# Substitutions in a nanobody modelled against a peptidylprolyl isomerase

The target is a peptidylprolyl isomerase from Sarcopterygii.

Target sequence: MGVEVETISPGDGRTFPKKGQTCVVHYTGMLQNGKKFDSSRDRNKPFRFKTGRQEVIKGFEEGTAQMSLGQRAKLTCTPDVAYGATGHPGVIPPNATLIFDVELLRLE

Starting nanobody, numbered sequentially along the chain: QLQLVESGGGLVQAGGSMRLSCAASGSVESDVVGWHRQAPGKQRELVAAIYLENTYYDDSVKGRFTISRDNTKNTVYLQMNSLKVEDTAVYYCAREHILLPGDKYWGQGTQVTVSS

Predicted starting complex, target first:
């Protein structure tokens, strides 16, 4: 497992991402110390990804799959579902737990 | 399709300088953009990367190479100073979204040859 999902604002409680759908989200990604490393909100451009394709880091995909349409949630992703022992040079340190504030805006 | 075009490579004497350019077909402002190099018989290795305000340099080039970005031209640069023969390689530009670390888009590469 390795991702915890904590509701900030509820969604509709019944419309969940299905494999092959495109999720349209806003997110803010932070290190555990609160340092922001990325935000679609800062760019004013929602992030789009297709579920079930293993395109995004595992914790983000698994966490978003547990969210219903309109929900805003805090995802806590341990390294094993994020960037692991390698991290991402210059951005994510090795063995980092990541926190995402994610809002599921649309399913397409 | 996404396209990356490297330029600026060539022959340079040791101690010299060279600037590589990586022109993208679209915005790279929100991407991780990295310069990698592959010397003959070696694996491709990350040399430098830029993402938003963050930069990374491999220890072998720190202090000599500088990565920068011009968002108005969708171009990422690698300024290489104090070049050494061991810097000889094909240099590749790559881009990826931070959340999609396995989905890199690569340029075709530019040869840098440093002669003694």
């Amino acid at each position: 497992m390795g991702v915890e999902v904590e509701t900030i604002s509820p969604g509709d409680g019944r419309t969940f991402p299905k494999k092959g759908q495109t999720c349209v989200v806003h997110y803010t990604g932070m290190l555990q110390n609160g340092k922001k490393f990325d935000s679609s909100r800062d760019r004013n451009k929602p992030f789009r990804f297709k579920t079930g394709r293993q395109e995004v880091i595992k914790g983000f995909e698994e966490g978003t799959a547990q969210m219903s349409l309109g929900q805003r949630a805090k995802l806590t992703c341990t390294p094993d579902v994020a960037y692991g022992a390698t991290g991402h040079p210059g951005v994510i340190p090795p063995n980092a737990t990541l926190i995402f504030d994610v809002e599921l805006l649309r399913l397409e | 399709q996404l396209q990356l075009v490297e330029s600026g490579g060539g022959l340079v004497q040791a101690g010299g300088s060279m600037r590589l350019s990586c022109a993208a077909s679209g915005s790279v402002e929100s991407d991780v953009v990295g310069w990698h190099r592959q010397a003959p018989g070696k694996q491709r290795e990350l040399v430098a990367a830029i993402y938003l305000e963050n930069t990374y340099y491999d220890d072998s080039v720190k202090g000599r190479f500088t990565i920068s970005r011009d968002n108005t031209k969708n171009t990422v640069y690698l300024q290489m100073n104090s070049l050494k023969v061991e810097d000889t390689a094909v240099y590749y530009c790559a881009r990826e979204h931070i959340l999609l670390p396995g989905d890199k888009y690569w340029g075709q590469g530019t040869q840098v040859t440093v002669s003694s």

All structures and binding outcomes described here are computed predictions, not measurements.

## 1. P101->L

The substitution P101->L, in the binder's CDR3, scores about level with the starting design, which remains the running best. Proline rests against target I57 and Y83, whereas leucine lies along target E55, V56 and I57 and forms a backbone-to-backbone hydrogen bond with E55. The binder also shifts, gaining hydrogen bonds to target S39 and D42 but giving up contacts with D38, H88 and P89. These changes may roughly cancel.

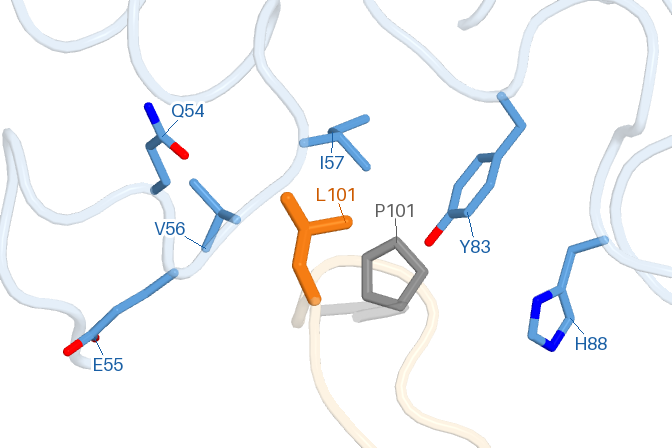
P101->L near target E55, V56, I57 and Y83, with the old side chain in gray, the new one in orange and target residues in blue. These views use one predicted model apiece and draw its polar contacts as dashes; the discussion ignores those that don't recur across predictions.

## 2. L99->F

L99->F, also in CDR3, gives a poorer predicted binder than the running best. The leucine sits in a hydrophobic pocket formed by target Y27, F47, I57, F60 and F100, and its backbone hydrogen bonds to that of I57. With phenylalanine, the binder cannot be placed reliably. The ring is hydrophobic too, so its bulk or rigidity is the likelier problem.

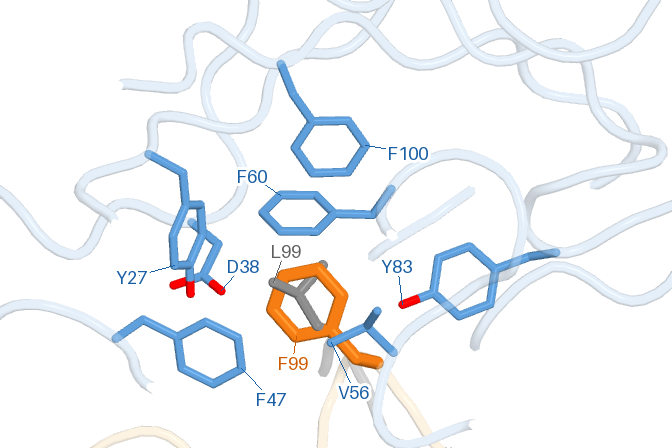
L99->F among target Y27, F47, F60 and F100.

## 3. Y51->R

In CDR2, Y51->R brings a predicted loss. The tyrosine hydrogen bonds to target D38 and the backbone of F37, and leans on D38 and V91. Arginine might seem a natural partner for the acidic D38, but the mutant has no dependable pose, so there are no new contacts to explain the result.

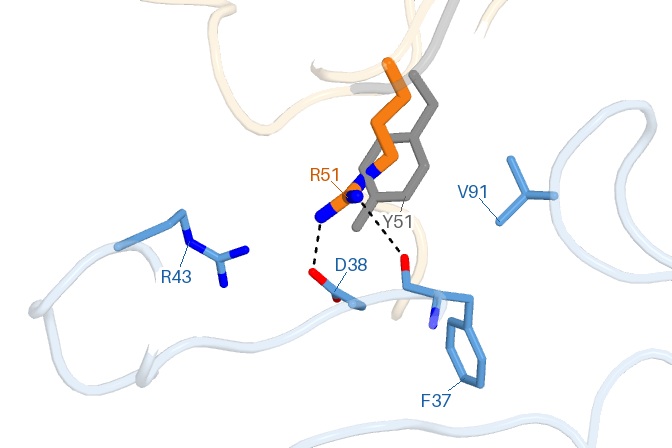
Y51->R beside target F37, D38, R43 and V91.

## 4. Y51->D + L52->F

The mutant Y51->D + L52->F scores below the running best, and its position on the target is uncertain. Aspartate would replace the tyrosine's hydrogen bond to target D38 with a potentially repulsive negative charge. Binder L52 only grazes target F37, and the effect of enlarging it cannot be separated from that of its neighbour.

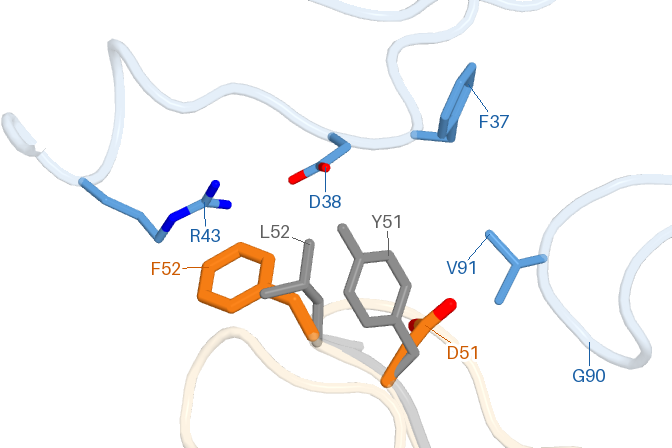
Y51->D + L52->F laid onto the earlier design's pose, near target F37, D38, G90 and V91.

## 5. L99->V

With L99->V, the modelled interface deteriorates, and no well-defined binding mode emerges. Valine is shorter than leucine and branches closer to the backbone, so it probably cannot reach as far toward target F60 and F100. Together with the phenylalanine result, this suggests a pocket that selects for shape as well as hydrophobicity.

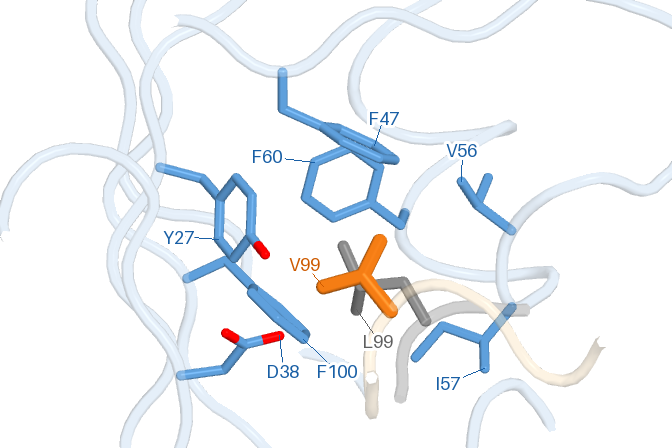
L99->V with target Y27, F47, I57, F60 and F100.

## 6. S30->Y

S30->Y, in CDR1, yields a better predicted binder and is carried forward in the running best. Serine and tyrosine both lie against target R43, so the position acquires no new partner. A plausible reading is that the aromatic ring offers a broader surface to the long arginine side chain and its flat, charged end.

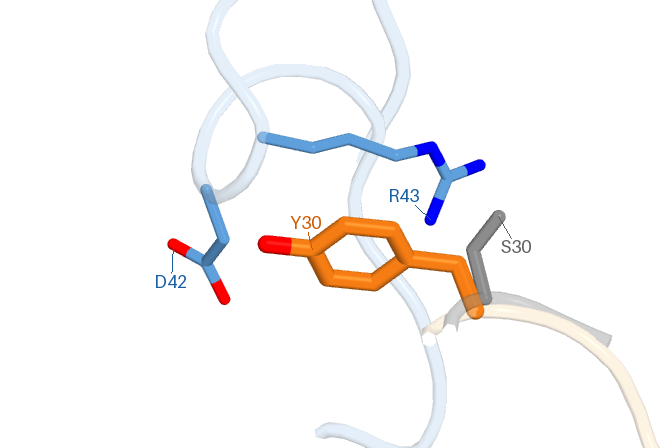
S30->Y next to target D42 and R43.

## 7. Y30->K + L99->T

Combining Y30->K + L99->T produces a large predicted loss and leaves the binder without a reliable placement. Lysine would bring a positive charge to where the tyrosine meets target R43, while threonine would put a short, polar side chain into the hydrophobic pocket. Either could be costly, and their shares are unknown.

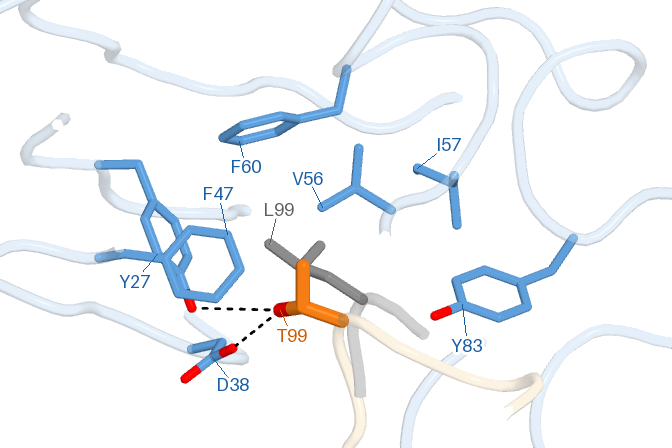
The L99->T substitution amid target Y27, F47, I57 and F60.

## 8. T55->N

T55->N leaves predicted binding essentially unchanged and is not retained. This CDR2 threonine only brushes target G90, and asparagine makes no persistent contact. Exchanging one small polar residue for another seems to matter little at this edge of the interface.

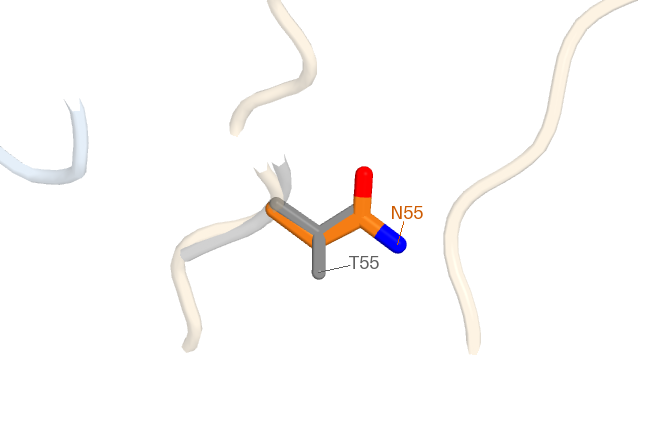
T55->N, with no target residue near enough to be drawn.

## 9. Y30->R + Y51->A

Y30->R + Y51->A scores far below the running best, with no trustworthy pose. Arginine at binder position 30 would face the like charge of target R43. Alanine at position 51 cannot supply the tyrosine's hydrogen bonds to target F37 and D38, and offers little surface to V91. Both explanations are reasonable, but neither is tested alone.

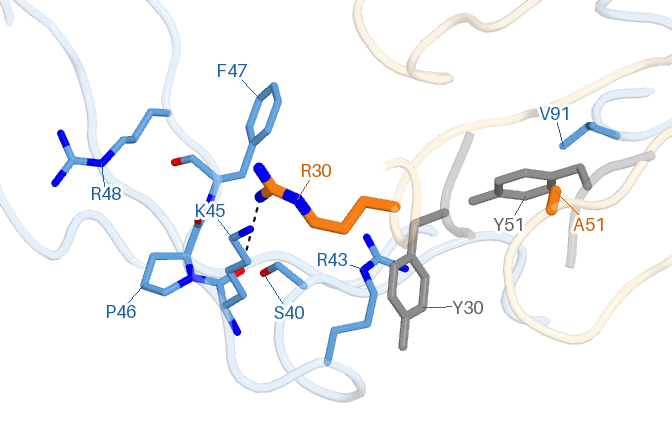
Y30->R + Y51->A, shown with target residues including R43, F47, R48 and V91.

## 10. Y30->G

The mutant Y30->G is a poorer predicted binder. Where tyrosine rests against target R43, glycine hardly reaches it. The missing side-chain packing is the simplest explanation, although glycine may also make CDR1 more flexible.

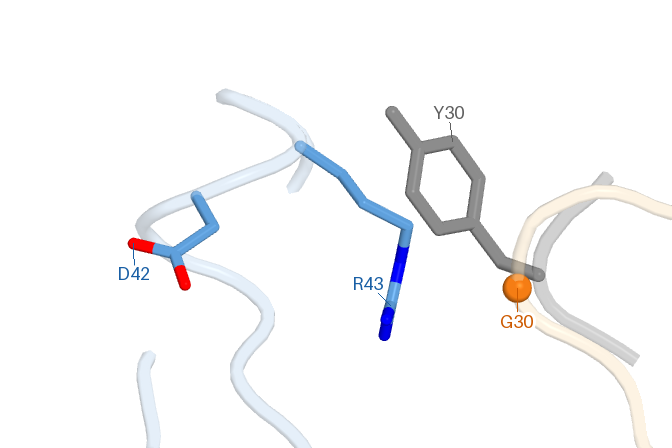
Y30->G alongside target D42 and R43.

## 11. Y51->K

With Y51->K, the modelled interface improves, and the running best now carries S30->Y + Y51->K. Lysine keeps the hydrogen bond to the target F37 backbone and the packing with D38 and V91. It gives up the ring's packing against F37 but forms a salt bridge with D38, which may outweigh the nearby positive charge of target R43.

Elsewhere, binder Y30 gains packing and a hydrogen bond with target D42, and binder I98 takes over from P101 in packing against target Y83. Charge alone may not explain the gain, since arginine is unfavorable here in the starting design. Side-chain shape or the presence of Y30 could make the difference.

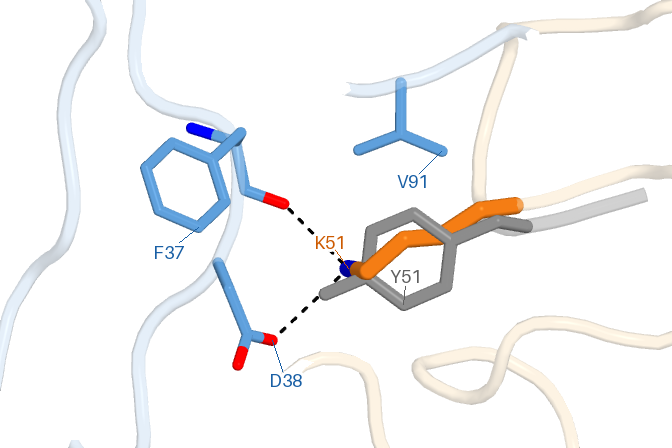
Y51->K near target F37, D38 and V91.

## 12. L99->S

L99->S makes a much poorer predicted binder, for which no convincing complex is obtained. Serine is small and polar, and would presumably leave empty much of the space that leucine fills between target Y27, F47, F60 and F100.

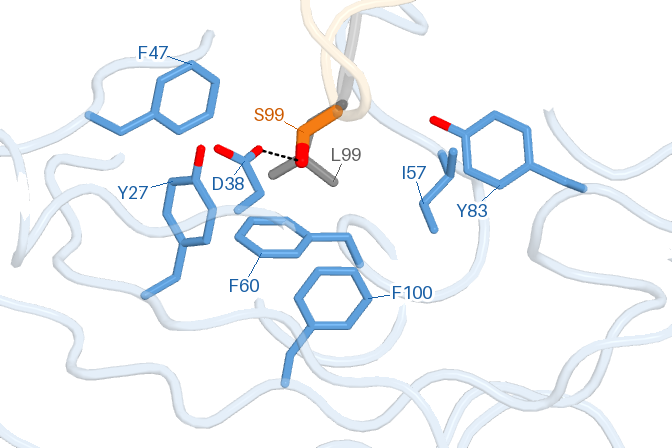
L99->S among target Y27, F47, I57, F60 and F100.

## 13. E96->D

Shortening a CDR3 side chain through E96->D results in a predicted loss. Glutamate hydrogen bonds to target H88, whereas aspartate makes only a glancing contact. As the charge is the same, reach appears to matter. The hydrogen bond from binder H97 to target Y27 also disappears, and new packing of binder I98 and P101 against target I92 and V56, respectively, does not compensate.

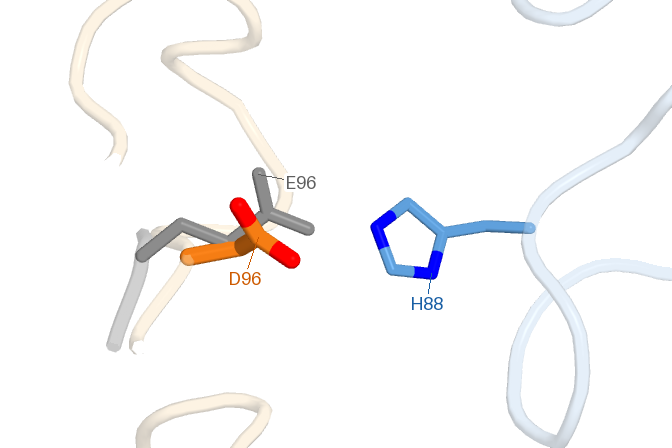
E96->D beside target H88.

## 14. L99->K

Under L99->K, the modelled interface deteriorates sharply and the pose becomes uncertain. Lysine is long enough to enter the pocket that leucine occupies, but it would bury a charge among largely nonpolar target side chains. The cost of stripping water from that charge is a likely cause.

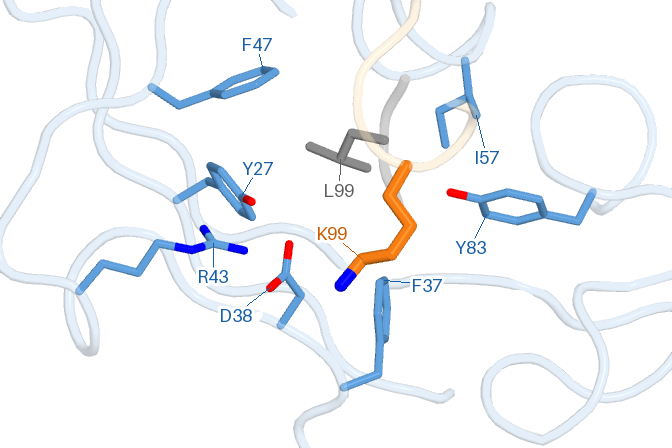
L99->K laid onto the earlier design's pose, with target Y27, D38, F47 and I57.

## 15. I98->P

I98->P, in CDR3, scores far below the running best. Isoleucine nestles among target F37, D38, Y83, H88 and V91. Proline keeps the backbone hydrogen bond to Y83, but its packing is confined to F37 and D38. Binder Y30 and K51 also lose their hydrogen bonds to the target backbone, and binder V32 moves from target H88 to V91. Reduced hydrophobic coverage and a more constrained loop could both contribute.

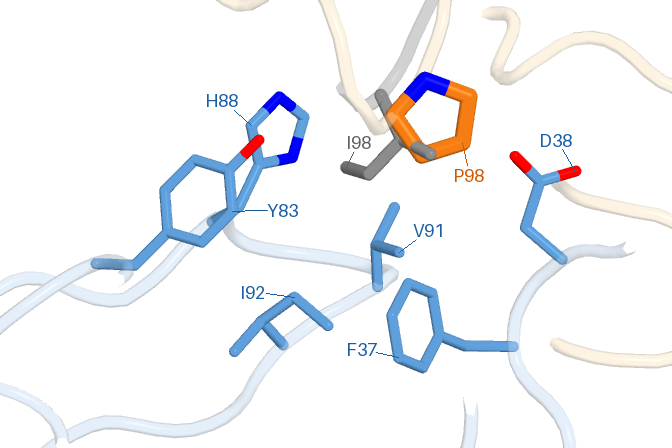
I98->P with target F37, D38, Y83, H88 and V91.

## 16. Y30->N

Y30->N causes a large predicted loss. In the running best, the tyrosine lies across target D42 and R43, hydrogen bonds to the D42 backbone, and uses its own backbone to hydrogen bond to R43. Asparagine preserves only the packing with R43. As with serine and glycine, a smaller residue seems unable to stand in for the ring.

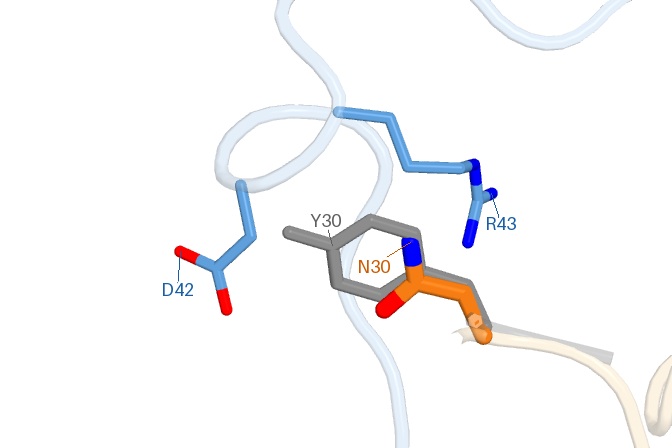
Y30->N near target D42 and R43.

## 17. P101->L + G102->T

P101->L + G102->T scores above the running best, and both substitutions are carried forward. Proline at this stage touches only target I57, whereas leucine extends along E55, V56 and I57 and hydrogen bonds backbone to backbone with E55. Threonine adds packing against target E55 where glycine has no lasting contact. Binder L99 loses its backbone hydrogen bond to target I57 and replaces binder L100 against target V56.

Fuller coverage of this target loop plausibly explains the predicted gain. P101->L alone is neutral in the starting design, but that background differs and G102->T is never tested alone, so the credit belongs to the pair.

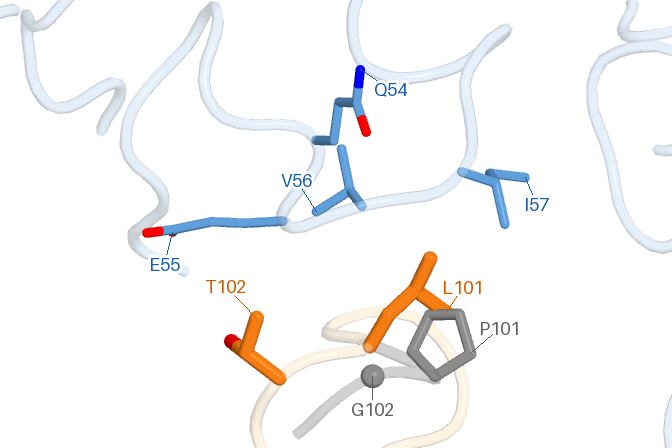
P101->L + G102->T along target Q54, E55, V56 and I57.

## 18. L101->I

L101->I is neither a clear predicted gain nor a loss, so the running best keeps leucine. Isoleucine maintains the backbone hydrogen bond to target E55 and the packing with V56 and I57, though it no longer packs against E55. Binder D31 loses its salt bridge to target R43, and binder H97 its contacts with target Y27 and R43. The level outcome suggests that these interactions are not decisive here.

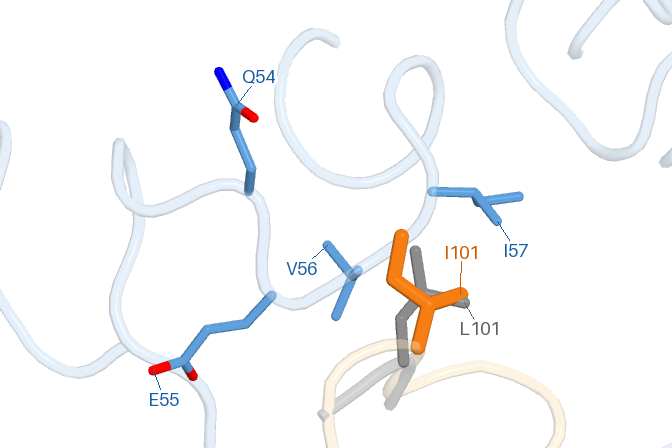
L101->I next to target Q54, E55, V56 and I57.

## The final design and what the predictions favor

The best design overall carries S30->Y + Y51->K + P101->L + G102->T. It is a far better predicted binder than the starting nanobody, and its interface is modelled with confidence.

Final sequence: QLQLVESGGGLVQAGGSMRLSCAASGSVEYDVVGWHRQAPGKQRELVAAIKLENTYYDDSVKGRFTISRDNTKNTVYLQMNSLKVEDTAVYYCAREHILLLTDKYWGQGTQVTVSS

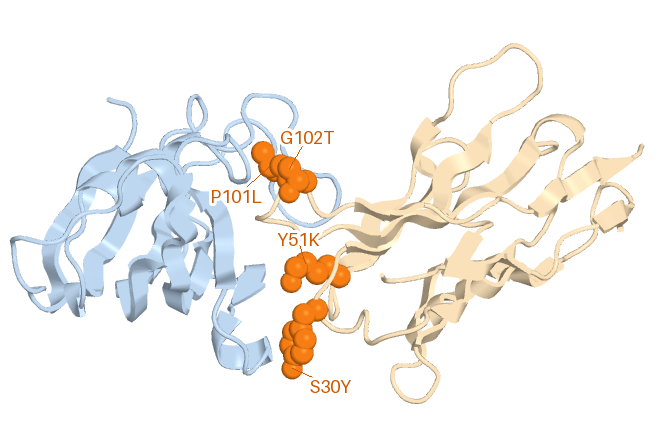
The whole final complex, with the target in pale blue, the binder in pale orange and side chains that differ from the start as orange spheres.

The predictions favor a hydrophobic CDR3 centred on leucine at binder position 99, in the pocket lined by target Y27, F47, V56, I57, F60 and F100. Next to it, isoleucine is preferred to proline at position 98, where it spans target F37, Y83, H88 and V91. Glutamate at position 96 reaches target H88 better than aspartate does. Along the target loop from E55 to I57, the favored combination is leucine or isoleucine at binder position 101 with threonine at 102.

Outside CDR3, the predictions favor tyrosine at binder position 30, against target D42 and R43, and lysine at position 51, paired with target D38. Binder position 55 appears to contribute little. The predictions argue against small residues at position 30, against assuming that arginine can serve for lysine at 51, and most consistently against making position 99 bulkier, shorter, polar or charged.